Biochemist: This site sets exposed aromatic rings among charged side chains, so a binder has to cover a greasy patch while accommodating the charges around it. The target is a CSD domain-containing protein from Nitrobacteraceae, possibly just one domain of it, and the binder is an antibody Fv.

Target: MYTGTLVKYLDKRGFGFIAIGAGTDDDRAFFVHISELQKAGVDIPRVGEEFLFDVAEREDGKTRAINLRAL

Starting binder: VH: EVQLVESGGGLVKPGGSLRLSCAASGFTFSDYWMNWVRQAPGKGLEWVGRIDSKEFGYPTDYAAPVKGRFTISRDDSKNTLYLQMNSLKSEDTAVYYCTTSDIYFSDSSNFNYWGQGTLVTVSS VL: QSVLTQPPSVSGAPGQRVTISCTGSSSNTVALPNVYWYQQLPGTAPKLIIYGVTNRASGVPDRFSASKSGPSASLAITGLQAEDEADYYCQSYELNEEVILVFGTGTKVTVL

The predicted pose of the binder on its target:
């Protein structure tokens, strides 16, 4: 379970990135699809919004943010 | 074993056209973003353009020098990536590579594969 | 906008350590760990050696390592060997309204 901030959203592509550790040398960011944002009640994503979220990992090692909750 | 094999390169005059193909095998082609990257003789790598995977609905982006002249497409049923090059210029002379990419952060796997390239020479 | 600047060349004797810097020149680059490193042996296609920020690709020796600090990344080769003589490129993304791949300017490693 992580707490992070939407730092980038590509509206025409339907995805963005939620960052933890912003402003440190060890920044980490997680891919998030618009569908996960919509499940959390966010229809129009805005940079600066904060979320509680989990990270799912595929068998090929690709990761994404899931189970978002707006804070 | 993952393989990417480019074909269709050759000699063409300025203003001409050429179509490159990249045949893929050994991985689930429809899951990957595909790119064309070129390298002029004795020079560095230059990204040409990209087509997104099936999940993202296949949008494309292009580098400024080729925008409007080059078109990237894919046929997932044939595991094949294409590059249509029109209005060719001498500065398009390069080895053209197809390669995979993605935008996910990954800690566990290698997902960037390259073909061996095909040479395009644009000369009068 | 985004340019990833690398030194044109570095050199070292066998057994030495060399480092290759990769520095962003623009403020539009997302401050995220998505830096890749490629080795290109003479006359061959590039080969991925580092993905993410620090992960070695399969079969890459542990004498290759990488790090990132803000907009700058570094590849280090310790125990330099003759087969390491190659061109090396960093690569990242520019994420604005488009998804643009950006390659570094390239560094030739020479083994003395």

Structural biologist: The structures and outcomes are all computed, and none has been checked by experiment. Numbering runs sequentially along each chain. HC and LC mark the binder's heavy and light chains, and residues without a prefix are the target's. Each design is compared with the parent, the best one so far.

Biochemist: Do HC Y104H and LC N96R together improve binding?

Structural biologist: No, predicted binding stays about the same. In CDR-H3, histidine keeps the tyrosine's contact with F31 and K62 but gives up R64, hydrogen bond included. A smaller ring seems adequate here. LC 96, in CDR-L3, is peripheral with either side chain.

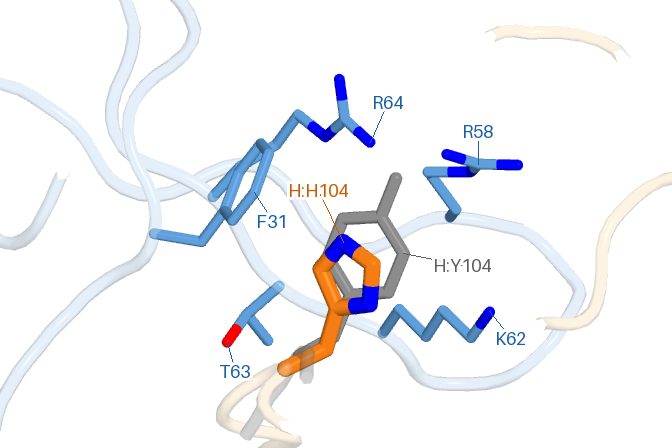
HC Y104H near F31, K62 and R64, with the old side chain gray, the new one orange and target residues blue. These views use one predicted model apiece and draw its polar contacts as dashes; some don't hold up in repeat predictions, and the text doesn't count them.

Biochemist: Is LC L32I worth making?

Structural biologist: Not for binding; little change is expected. The CDR-L1 leucine rests against F17, while isoleucine finds no lasting partner. That contact looks dispensable, though a new salt bridge from HC D31 to R58 may compensate.

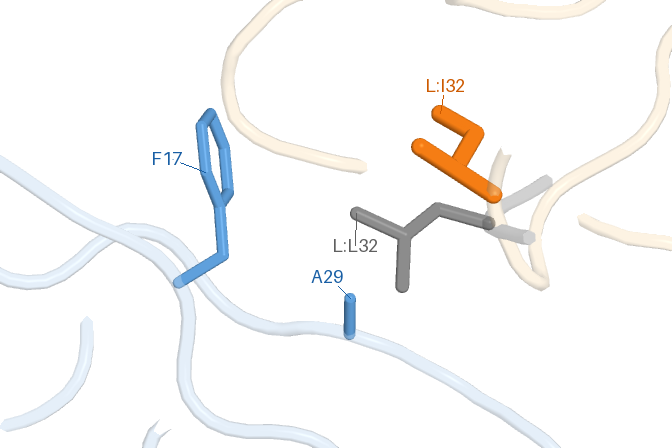
LC L32I beside F17 and A29.

Biochemist: Is HC D52G worse than the parent?

Structural biologist: Yes, far worse in the prediction, and the binder can't be placed reliably. This CDR-H2 aspartate only grazes R13, so its contacts don't explain the drop. Glycine may loosen the loop or remove a useful negative charge.

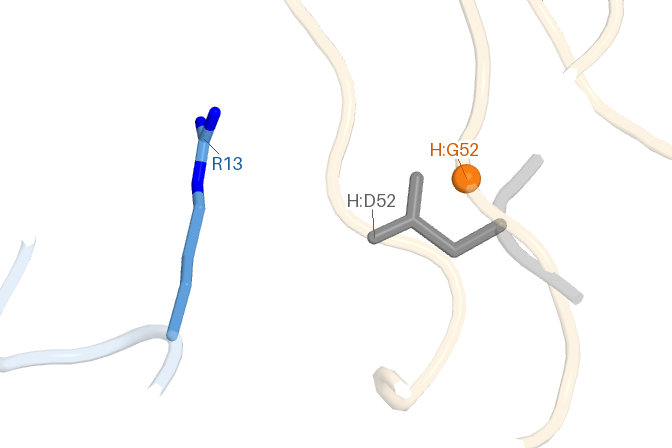
HC D52G beside R13.

Biochemist: Does HC S108Y strengthen binding?

Structural biologist: No, the modelled binding is similar. This CDR-H3 serine hydrogen-bonds to E57, whereas tyrosine lies against G61. HC I103 also loses F31 and HC Y104 loses R64, so the added bulk seems only to trade contacts.

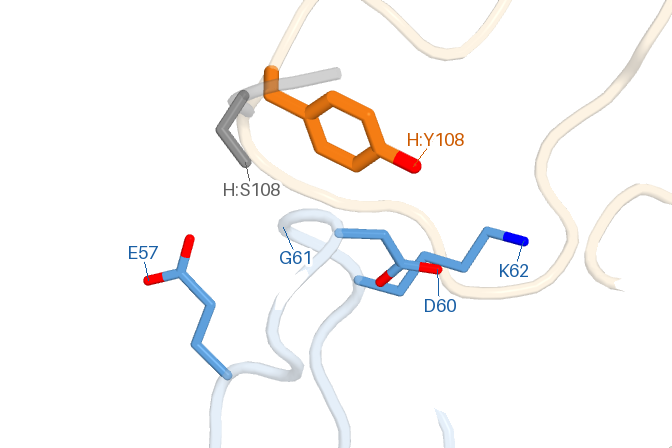
HC S108Y near E57 and G61.

Biochemist: Would HC S106L, in the same loop, pay off?

Structural biologist: Probably not; no real change is predicted. A hydrogen bond to the G61 backbone gives way to leucine leaning on R28 and A29, while HC I103 leaves F15. The gains and losses may cancel.

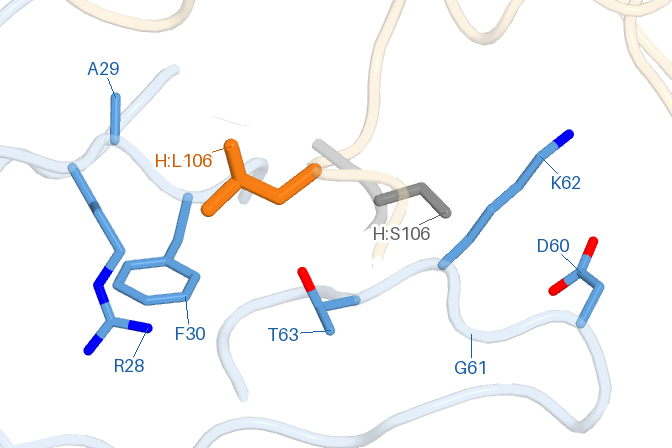
HC S106L near R28, A29 and G61.

Biochemist: Does LC V53N fall short of the parent?

Structural biologist: No, it's predicted to bind better, and it becomes the parent. The CDR-L2 valine has no consistent partner, while asparagine just reaches D27. A polar amide plausibly suits that acidic loop better. Still, the contact is faint and others disappear, including LC P33 with D27, so the explanation is tentative.

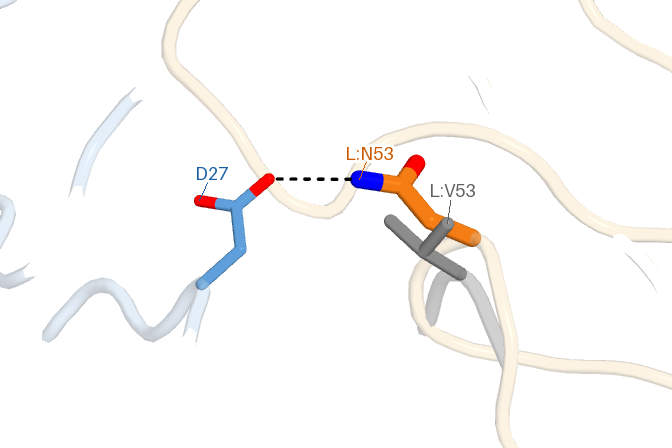
LC V53N near D27, with the old binder laid onto the new pose.

Biochemist: Do HC E55D and HC Y104K help binding?

Structural biologist: No, predicted binding is far worse, with no trustworthy placement of the binder. In the parent, HC E55 of CDR-H2 forms salt bridges with R58 and R64, and HC Y104 covers F31 and K62. Aspartate shortens the reach, and lysine replaces a ring with positive charge in a basic neighbourhood. Either could be responsible.

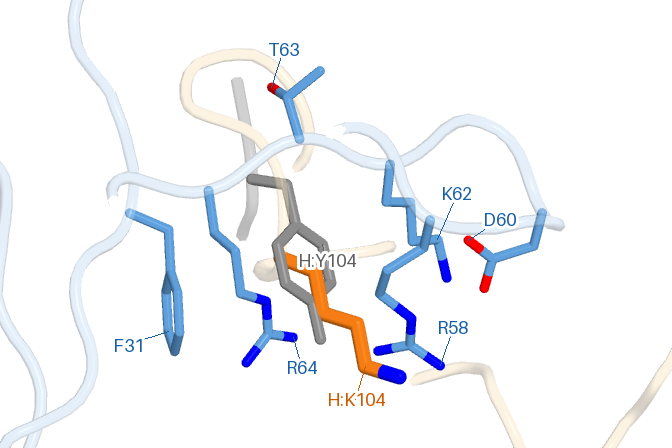
HC Y104K near F31, R58, K62 and R64, with the variant laid onto the earlier design's pose.

Biochemist: Are LC P33E and LC E97R worth trying?

Structural biologist: Probably not; binding is predicted to fall. The CDR-L1 proline sits against R28 and A29, while glutamate merely brushes F17. In CDR-L3, LC 97 swaps a glancing contact with L10 for one with K12. An acid beside a nonpolar patch and an arginine beside a lysine both look unfavorable, but their effects can't be separated.

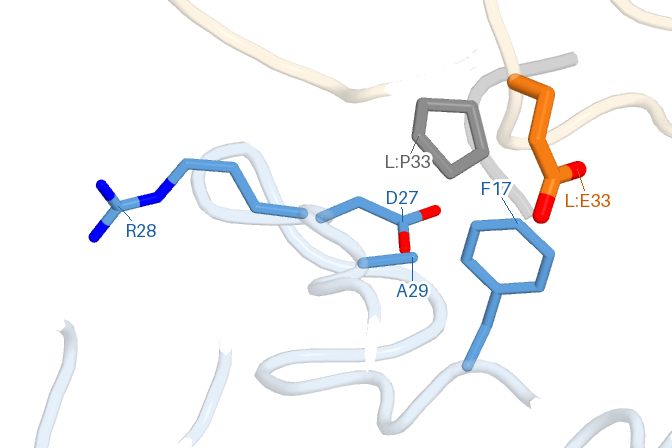
LC P33E near F17, R28 and A29.

Biochemist: Is HC F105S a weaker binder than the parent?

Structural biologist: Yes, it's predicted to be weaker. This CDR-H3 phenylalanine lies against F17. Serine instead contacts A29 and F30 and hydrogen-bonds to the A29 backbone, which apparently doesn't replace the contact between rings.

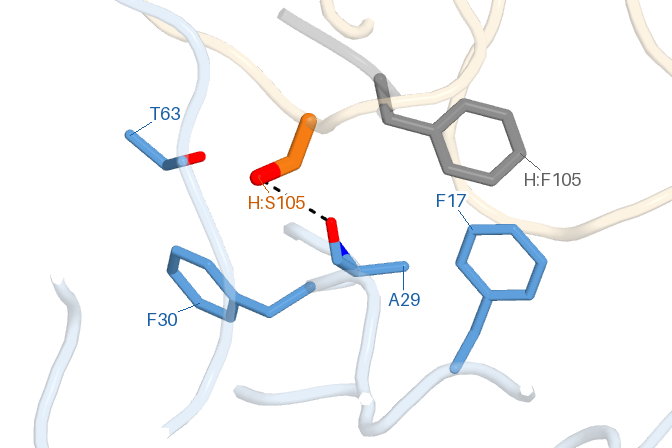
HC F105S near F17, A29 and F30.

Biochemist: Does HC F105I give tighter binding?

Structural biologist: No, the computed binding is worse. Isoleucine settles on A29 and leaves F17, although LC L95 picks up L10. Hydrophobicity alone seems insufficient; the ring's flat shape and reach probably matter.

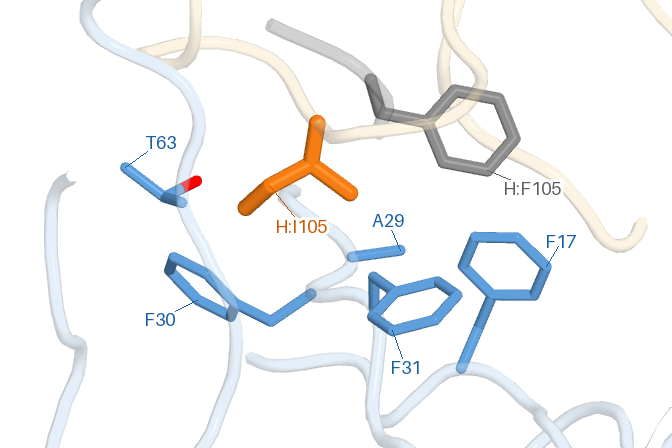
HC F105I near F17 and A29.

Biochemist: Is it worth combining LC P33L and LC Y93W?

Structural biologist: Probably, yes. A gain in binding is predicted, and both carry into the new parent. Proline touches R28 and A29, whereas leucine spans V7, F17 and A29, a good nonpolar match. HC I103 regains F31 and HC Y104 hydrogen-bonds to R58, though salt bridges to R13 and R64 are lost. LC 93, in CDR-L3, has no persistent target contact with either ring. Leucine offers the more visible explanation, but tryptophan could contribute indirectly.

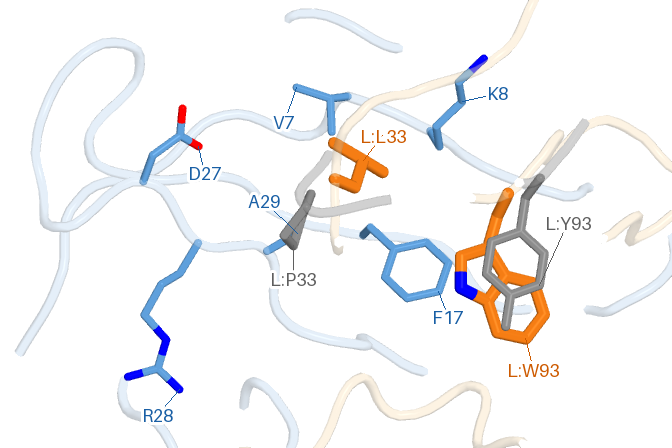
LC P33L and LC Y93W, with V7, F17, R28 and A29.

Biochemist: Is the design with LC L33P and LC N53V worse than this parent?

Structural biologist: Yes, it's predicted to be worse. Proline retreats from V7 and F17 toward D27 and R28, keeping A29. Valine can't make the hydrogen bond that asparagine now donates to the D27 backbone. LC W93 is still present, so it doesn't sustain the parent's advantage alone.

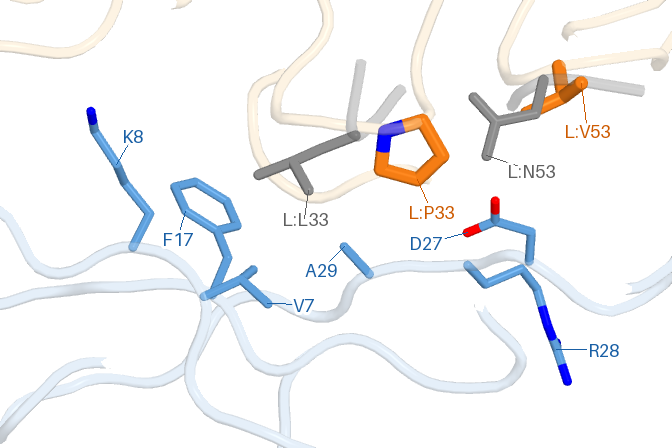
LC L33P and LC N53V near V7, F17, D27 and A29.

Biochemist: Does HC F105I improve binding in the current parent?

Structural biologist: No, predicted binding drops sharply. Phenylalanine lies against both F17 and A29, and isoleucine only skims them. LC L33 loses V7 too, suggesting that these neighbours cover the patch together. Salt bridges return at R13 and R64 but apparently can't compensate.

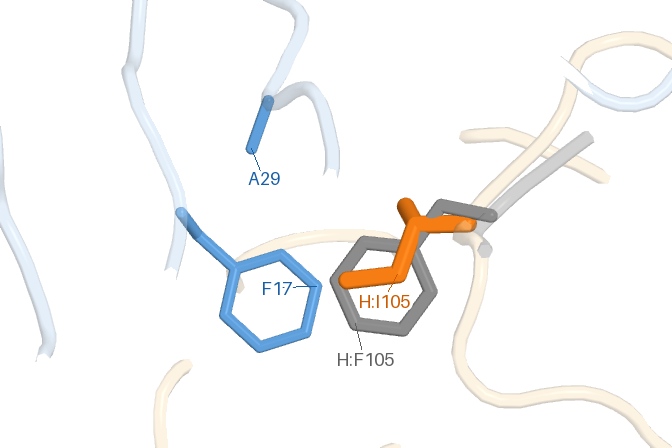
HC F105I beside F17 and A29.

Biochemist: And HC D107P, is that worthwhile?

Structural biologist: Probably not; a large loss of binding is expected. The aspartate lightly touches R28 and T63. Proline presses closer to R28, yet LC E97 loses L10 and its hydrogen bonds to the D11 and K12 backbone. Proline may distort CDR-H3 and shift the binder, and it also removes a negative charge near an arginine.

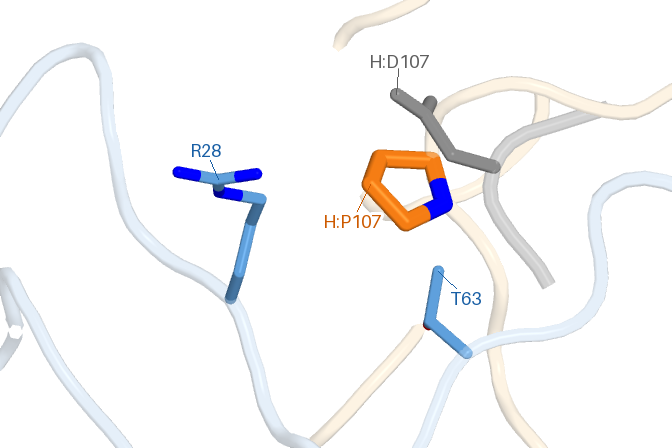
HC D107P near R28 and T63.

Biochemist: Are HC F105I and HC D107P together worse than the parent?

Structural biologist: Yes, far worse by prediction. Isoleucine contacts R28 and A29 and makes a backbone hydrogen bond to T63, but abandons F17. Proline only grazes R28 and E57, and HC I103 loses F31. Neither substitution rescues the other, despite new polar contacts from CDR-H1.

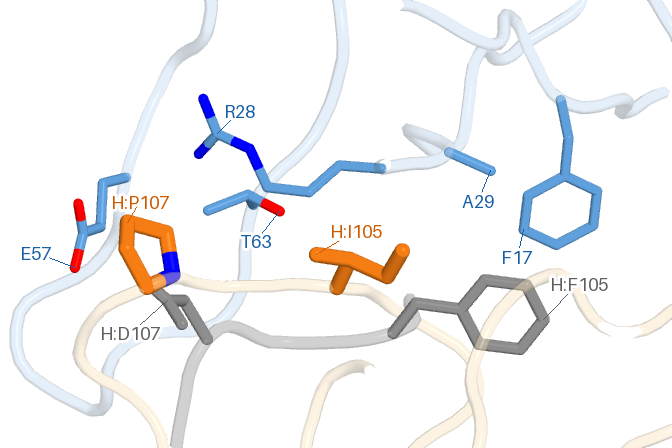
HC F105I and HC D107P near F17, R28, A29 and T63.

Biochemist: Which design comes out best overall?

Structural biologist: The one carrying LC V53N, LC P33L and LC Y93W, with the heavy chain unchanged. It's predicted to bind far better than the start, with moderate confidence in the interface.

Final binder: VH: EVQLVESGGGLVKPGGSLRLSCAASGFTFSDYWMNWVRQAPGKGLEWVGRIDSKEFGYPTDYAAPVKGRFTISRDDSKNTLYLQMNSLKSEDTAVYYCTTSDIYFSDSSNFNYWGQGTLVTVSS VL: QSVLTQPPSVSGAPGQRVTISCTGSSSNTVALLNVYWYQQLPGTAPKLIIYGNTNRASGVPDRFSASKSGPSASLAITGLQAEDEADYYCQSWELNEEVILVFGTGTKVTVL

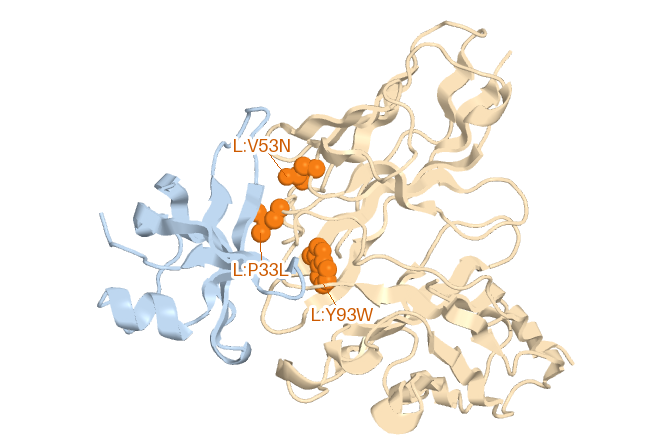
The whole final complex, with the target pale blue, the binder pale orange and side chains that differ from the start as orange spheres.

Biochemist: So what does this target want from a binder?

Structural biologist: The predictions favor nonpolar cover over F15, F17 and F31. The clearest preference is phenylalanine at HC 105, against F17. HC F56, HC I103 and LC L95 also cover this face, though they aren't varied here. At HC 104, a ring sits against F31, and histidine appears tolerable. Leucine at LC 33, favored in combination with LC W93, extends the cover to V7 and A29.

Around the rim, the predictions favor polar partners: asparagine at LC 53 for the D27 backbone, and aspartate retained at HC 52, which pairs with R13 in the final model, and at HC 107. Glutamates at HC 55 and LC 97 reach R58 and the D11 and K12 backbone respectively, though their individual value is unresolved.

Extra bulk at HC 106 or HC 108 brings no predicted gain. The changes to avoid are serine or isoleucine at HC 105, glycine at HC 52, proline at HC 107 and, more tentatively, charge on the nonpolar patch or added positive charge beside the target's lysines and arginines.